# Reading a minibinder's interface with the RNase P protein

Our starting design is a 91-residue minibinder that lays its second and third helices against the protein component of bacterial ribonuclease P.

Target sequence: MKPCSFTKKERLLKKQDFIEAVSKGRRFRTKNFTIFIKQNDRGIKRLGLSVSRKVGTAVKRNRIKRLIREFFRQNKEMFPASSDISISVRYGYSPAGLSEPARELAEFLTRLKSITNGG

Starting binder sequence: GPLAFLKKLNFPADPYLQAAAYQGLARAVDSLADALEEGKVEEITPEEVLDIVKDTFESHGEDAAKNFESFKKNFKKGAEDGDWIKELFSQ

Modelled complex:
Amino acid sequence: MKPCSFTKKERLLKKQDFIEAVSKGRRFRTKNFTIFIKQNDRGIKRLGLSVSRKVGTAVKRNRIKRLIREFFRQNKEMFPASSDISISVRYGYSPAGLSEPARELAEFLTRLKSITNGG
Amino acid sequence: GPLAFLKKLNFPADPYLQAAAYQGLARAVDSLADALEEGKVEEITPEEVLDIVKDTFESHGEDAAKNFESFKKNFKKGAEDGDWIKELFSQ
């Protein structure tokens, strides 16, 4: 078992990288997320997360972040190669009508592959 | 859409704050799209959009948060046009 499969190198931390992912990337919308994806030339996939304080308590926000990071660690093959991915949880995300974050992301990534590979 | 709308505002900010503003406007469009589809247009006000953008600026730290008031002034000037919802939410 790999203890650090979501490493510091896989985190989208630098301001310039954020600027480029948002400004030059493609924007996608899902039920609960706003997602920006930009191809990079690093040979790795990097993930940045943002969860609004309006989503709920710190406990709820940290749970959502943990679920998305876990999904990324376990399902890297589903994410586009050599890409910077910025995931923001939508403002007003409702727990009462929620799909599991992992299921929602898996469905999105499957759809994304059929769109990008078909082109 | 949010990118085209941001460009029309001509928000005078460095590239990082421009990206944060775009992120905030995109989140506003995505978060309020259900209300628009349900015909609840009165729930889509400049103040509701600005609350989402403020939250986004705050998520980027205190330096970014201090610049929200400049964005707010710029946004309100742009929202005086009668078509701002169409411009922001359409494409």

Early in helix 2, binder P15, Y16, A19 and Y22 cover a hydrophobic patch formed by target F18, I19, V22 and F36. Further along, binder D30, D34 and E37 pair with target R27, R90 and R29, respectively. On helix 3, binder D51, D55 and E58 meet target K54, S52 and R53.

Every structure and binding change here is a computational prediction, unconfirmed by measurement. Each mutant is made from, and compared with, the parent, meaning the best design so far.

## 1. S31T

Q: S31T: good idea or bad idea for binding?

A: Neither, really. Predicted binding holds about steady. On helix 2, binder S31 hydrogen-bonds to the backbone of target Y91, while threonine makes a backbone hydrogen bond with target R90 instead. The trade appears even, and the parent stays.

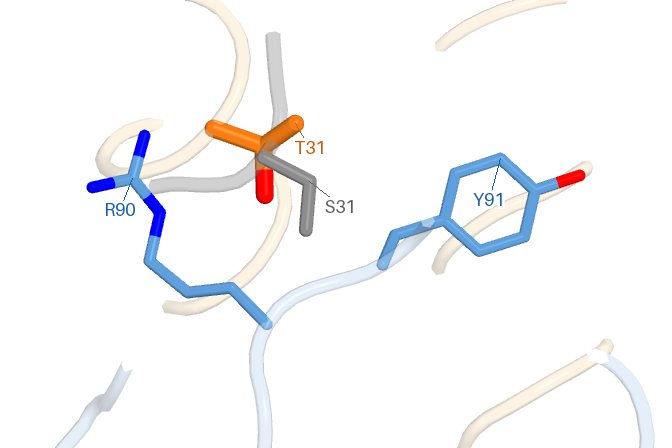
S31T beside target R90 and Y91, with the old side chain gray, the new one orange and target residues blue. Here and below, any dashes link polar atoms that lie close in one sampled model; the discussion ignores those that don't recur across predictions.

## 2. A19W+D55L

Q: What should we expect of A19W+D55L relative to the parent?

A: Binding is likely to be greatly impaired, and no reliable pose emerges. Binder A19 nestles against target F18, I19 and V22, where tryptophan may not fit. Leucine also cannot make binder D55's side-chain hydrogen bond to target S52. Either mutation could be responsible.

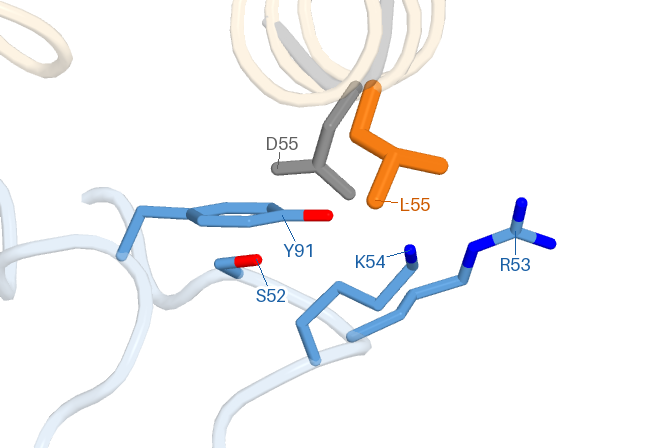
D55L overlaid on the parent's pose, with target S52, R53, K54 and Y91.

## 3. Y16F+A26V

Q: Does Y16F+A26V bind the target more tightly than the parent?

A: No; predicted binding is far weaker, and the mutant's placement is uncertain. Binder Y16 rests on target K15, F18 and I19, and binder A26 on target R27. Phenylalanine removes a hydroxyl, while valine adds a branched side chain less suited to helices. We cannot separate their effects.

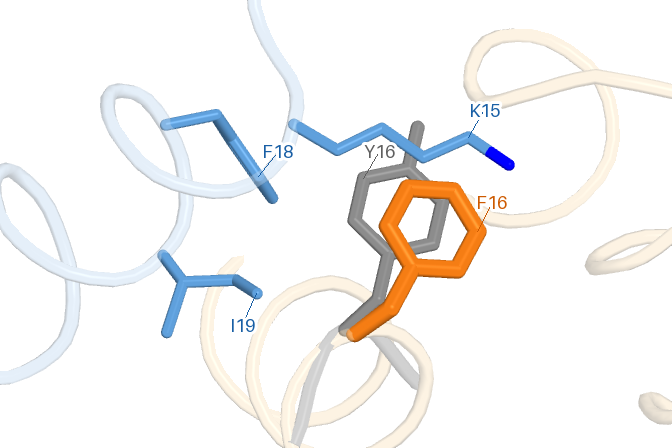
Y16F superimposed on the parent's pose, near target K15, F18 and I19.

## 4. Y16E

Q: Should we consider Y16E a downgrade from the parent?

A: Yes, a large predicted downgrade, with no dependable bound arrangement. Glutamate might seem a partner for target K15, but it replaces a ring that also covers target F18 and I19. This lone mutation suggests that hydrophobic coverage matters more here than a possible charge pair.

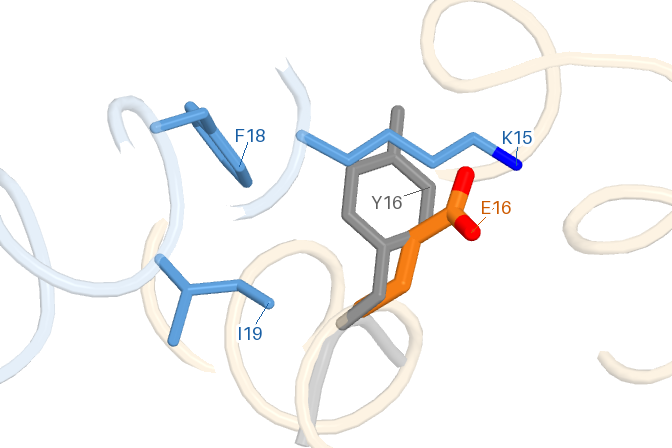
Y16E laid onto the parent's pose, with target K15, F18 and I19.

## 5. A19Y+I52V

Q: How about A19Y+I52V: good idea or bad?

A: Bad idea; computed binding drops sharply, leaving the pose unresolved. Tyrosine may crowd target F18, I19 and V22 where alanine fits, and shortening binder I52 on helix 3 could loosen its contact with target Y91. Bulk at binder position 19 is again a suspect, though not isolated.

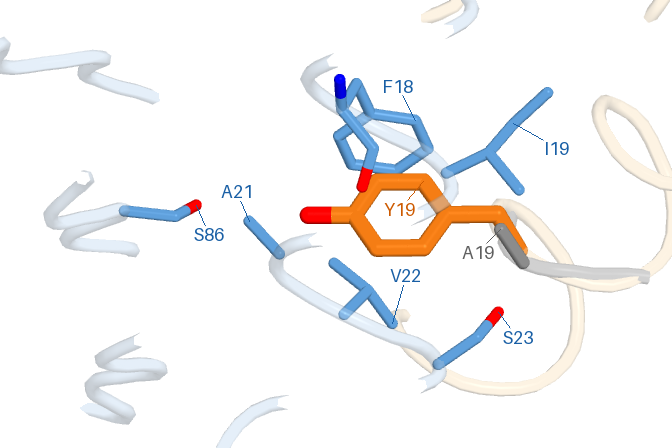
A19Y in the parent's pose, among target F18, I19, V22 and their neighbors.

## 6. S31T+S59D

Q: What is the expected outcome of S31T+S59D?

A: Binding likely improves, and this mutant becomes the parent. Binder T31 gives up serine's hydrogen bond and only grazes target R90 and Y91. Position 59, on helix 3, hardly reaches target S50 before or after. Elsewhere, binder D34 gains a salt bridge to target R29, while binder D30 loses its backbone hydrogen bond to target R90, and binder D51 and I52 lose their hold on target Y91.

Since S31T alone changes little, S59D probably contributes, by itself or with threonine. The contacts offer no clear explanation, although extra negative charge may suit this basic surface.

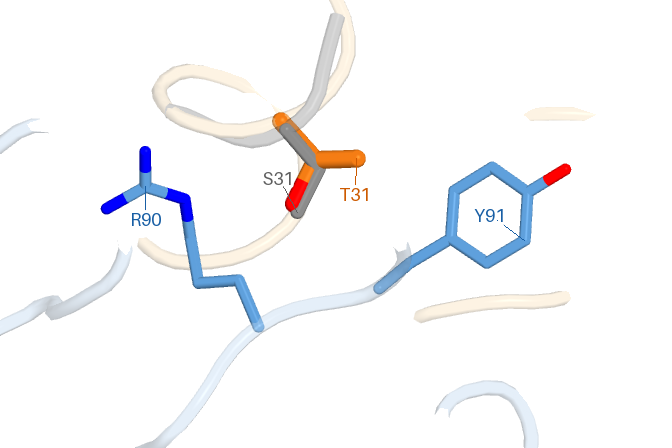
S31T next to target R90 and Y91.

## 7. Q23D+D51V

Q: Does Q23D+D51V hold the target more tightly than the parent?

A: No; modelled binding is weaker. Binder Q23, midway along helix 2, lies against target F18 and hydrogen-bonds to target S88; the shorter aspartate scarcely reaches either. Valine removes binder D51's salt bridge to target K54. New hydrogen bonds from binder R27 to target S50 and S88, and a bridge from binder D30 to target R90, apparently do not compensate.

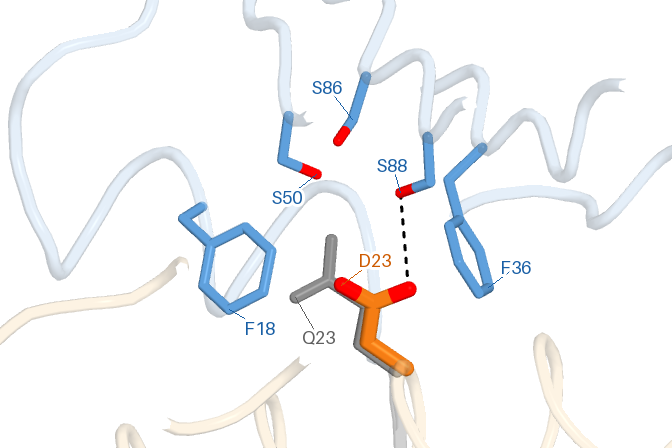
Q23D with target F18, F36, S50, S86 and S88.

## 8. T31E+E58D

Q: Would you call T31E+E58D a downgrade?

A: Yes, a severe one by prediction. Binder E31 gains packing against target R90 and Y91 and a salt bridge to that arginine. Meanwhile, shortening binder E58 leaves it touching target R53 without its salt bridge. The lost reach may be costly, or glutamate may be awkward at position 31. A new salt bridge does not guarantee a better design.

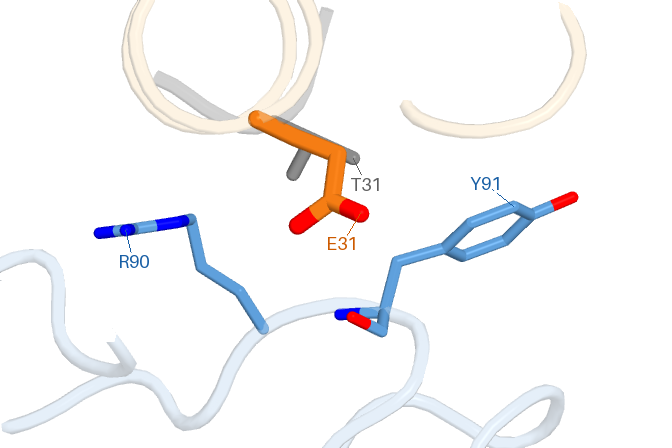
T31E beside target R90 and Y91.

## 9. D30P

Q: D30P: good or bad for binding?

A: Bad; predicted binding falls steeply, and no trustworthy pose remains. Binder D30 forms a salt bridge with target R27, hydrogen-bonds to target T34 and touches target R29 and R90. Proline lacks both the carboxylate and a backbone amide hydrogen, so it probably disrupts these contacts and helix 2 together.

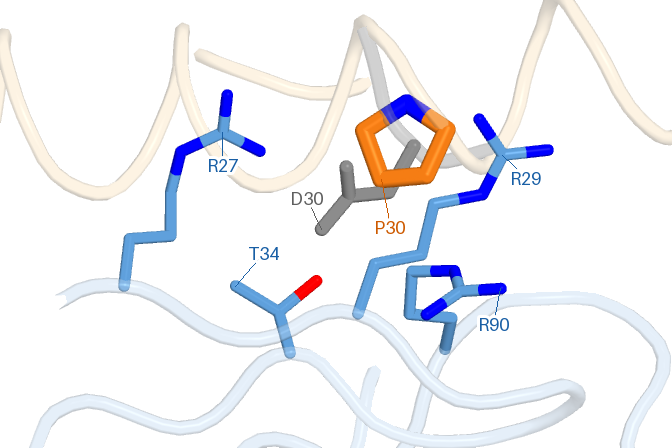
D30P overlaid on the parent's pose, among target R27, R29, T34 and R90.

## 10. R27E+T31E

Q: How should R27E+T31E fare against the parent?

A: It is likely to be much worse. Binder R27, on helix 2, leans on target T34 and S88; glutamate keeps only the serine, adding a hydrogen bond. Binder E31 again bridges to target R90 and rests on target Y91. These contacts do not explain the decline. T31E now appears in two poor mutants, though never alone, and adding acid is evidently no universal recipe.

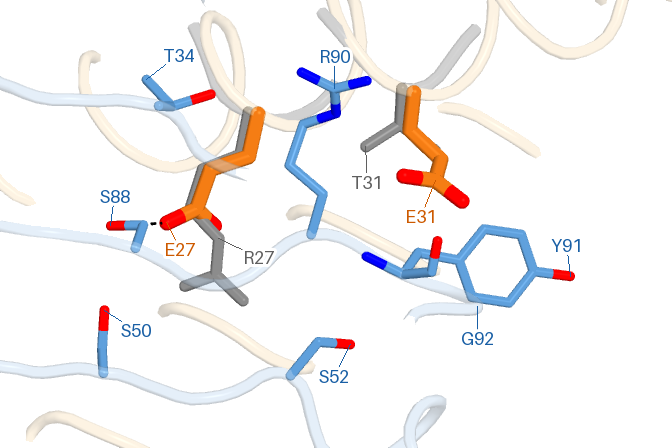
R27E+T31E with target residues including T34, S88, R90 and Y91.

## 11. A19L+D55L

Q: Is A19L+D55L a tighter binder than the parent?

A: No; computed binding is far weaker, without a convincing pose. Leucine matches the chemistry of target F18, I19 and V22, but may exceed the space alanine occupies. At binder position 55, it cannot replace aspartate's hydrogen bonds to target S52 and the backbone of target R53. Both explanations remain open.

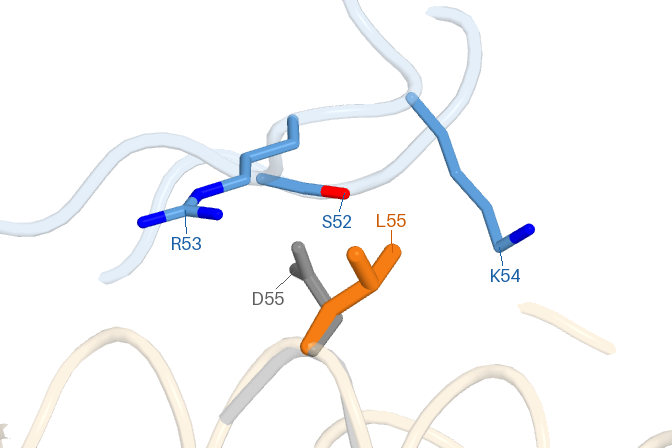
D55L placed on the parent's pose, beside target S52, R53 and K54.

## 12. Y22L+A33D

Q: Should Y22L+A33D count as a downgrade?

A: No, it is a predicted upgrade, and both helix 2 mutations enter the parent. Binder L22 keeps tyrosine's contact with target V22 but gives up target F36, and binder A19 loses target V22. Where binder A33 only brushes target R29, aspartate forms a salt bridge. That pairing plausibly helps, though leucine may contribute too.

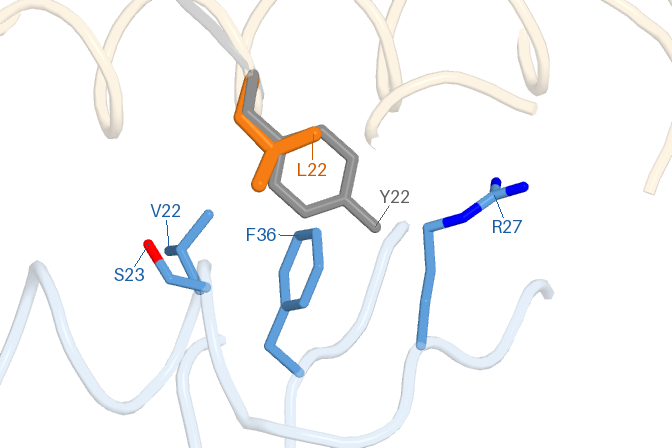
Y22L near target V22, S23, R27 and F36.

## 13. V29T+T31L

Q: And V29T+T31L: good idea or bad?

A: Bad idea; modelled binding drops heavily, and the placement becomes unreliable. In the parent, binder V29 only skims target R27 and R29, as binder T31 does target R90 and Y91, so contacts explain little. Added polarity at 29 might disturb the binder's own packing, or leucine might crowd the target loop.

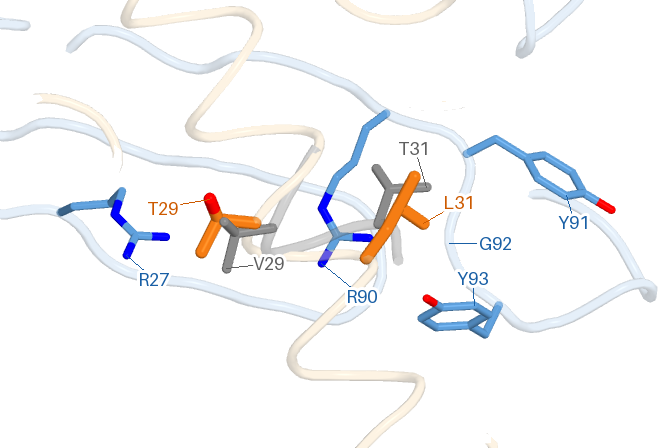
V29T+T31L with target R27, R90, Y91, G92 and Y93.

## 14. D33S+H60E

Q: What outcome do you expect from D33S+H60E?

A: Binding is likely to be badly impaired, with no well-defined complex. Serine removes the charge that pairs binder D33 with target R29. On helix 3, glutamate replaces the ring of binder H60, which lies against target F18. Losing a salt bridge and putting charge beside an aromatic ring could each be costly.

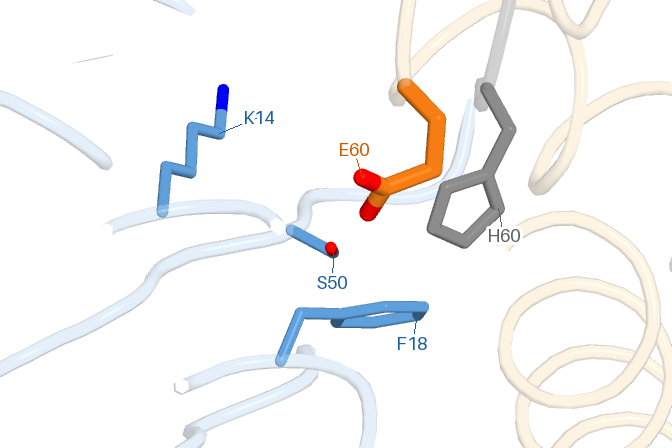
H60E near target K14, F18 and S50.

## 15. L22V+A26L

Q: Does L22V+A26L bind more tightly than the parent?

A: No; it is predicted to bind far more weakly and cannot be reliably positioned. In the parent, binder L22 meets target V22, and binder A26 sits against target F36. Valine shortens the reach of the first and is a poorer helix former, while leucine may overfill the second site.

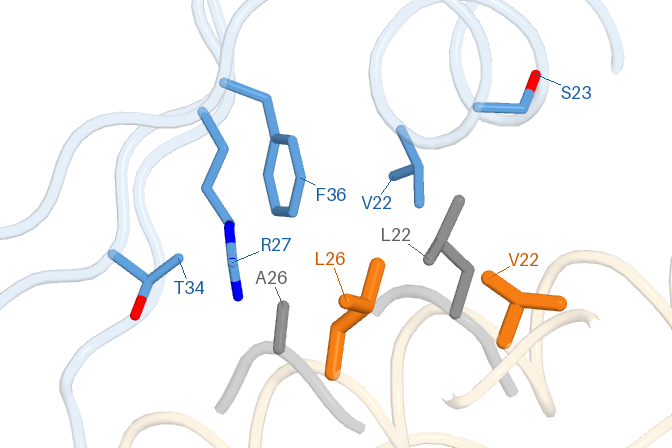
L22V+A26L with target V22, S23, R27, T34 and F36.

## 16. R27V

Q: Should we regard binder R27V as a downgrade?

A: No, a computed upgrade, which becomes the parent. The arginine's hydrogen bonds to target S50 and S88 give way to valine packing against target T34 and R90. Elsewhere, binder L22 reaches target S23, binder D33 settles against target R29, and binder K40 hydrogen-bonds to the backbone of target G92.

A compact, uncharged side chain probably sits more comfortably beside target R90 than another arginine. Removing positive charge may not be the whole story, given the poor showing of R27E+T31E.

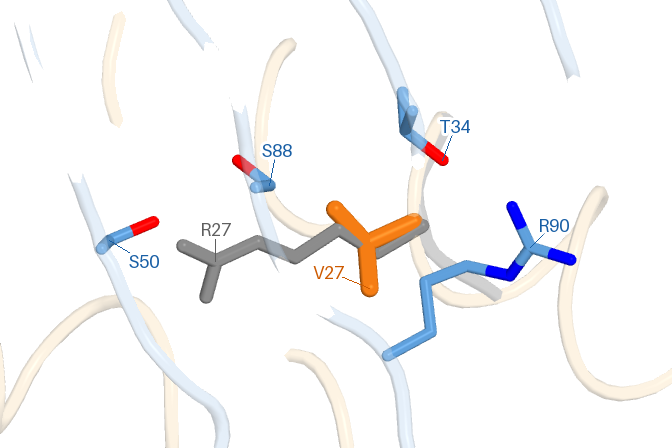
R27V among target T34, S50, S88 and R90.

## 17. D55Q

Q: D55Q: good idea or bad idea?

A: Bad idea; predicted affinity falls a long way. Glutamine keeps the hydrogen bond to target S52, but loses aspartate's packing and backbone hydrogen bond with target R53, touching target K54 instead. Binder D33's packing against target R29 and binder K40's bond to target G92 also disappear. This basic site seems to favor aspartate's short reach, its charge, or both.

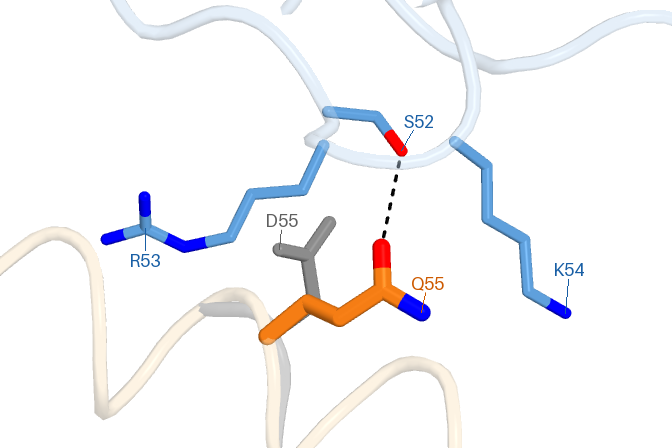
D55Q beside target S52, R53 and K54.

## What this target wants

The best design is mutant 16, which carries Y22L+R27V+S31T+A33D+S59D and is predicted to bind far better than the start, with a confidently modelled interface.

Final binder sequence: GPLAFLKKLNFPADPYLQAAALQGLAVAVDTLDDALEEGKVEEITPEEVLDIVKDTFEDHGEDAAKNFESFKKNFKKGAEDGDWIKELFSQ

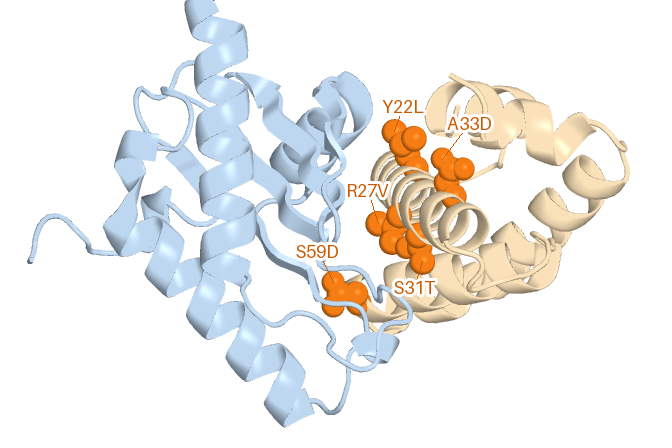
The final complex, with the target pale blue, the binder pale orange and side chains that differ from the start as orange spheres.

Over the target's hydrophobic patch, the predictions favor a binder with aromatic Y16, small A19 and A26, and L22, with Q23 and H60 also meeting target F18. Beside target T34 and R90, they favor compact, nonpolar binder V27. Binder T31, A35, K40 and V41 gather around target Y93.

For the basic regions, they favor well-placed acids: binder D30, D33 and D34 facing the cluster of target R27, R29 and R90, and binder D51, D55 and E58 along target S52 to K54. Binder D59 is retained despite little direct contact.

The clearest things to avoid are acid at binder position 16, proline at 30 and glutamine at 55. Larger side chains at 19, 26 and 31, and shorter ones at 23 and 58, also look unfavorable, though that evidence comes only from paired mutations.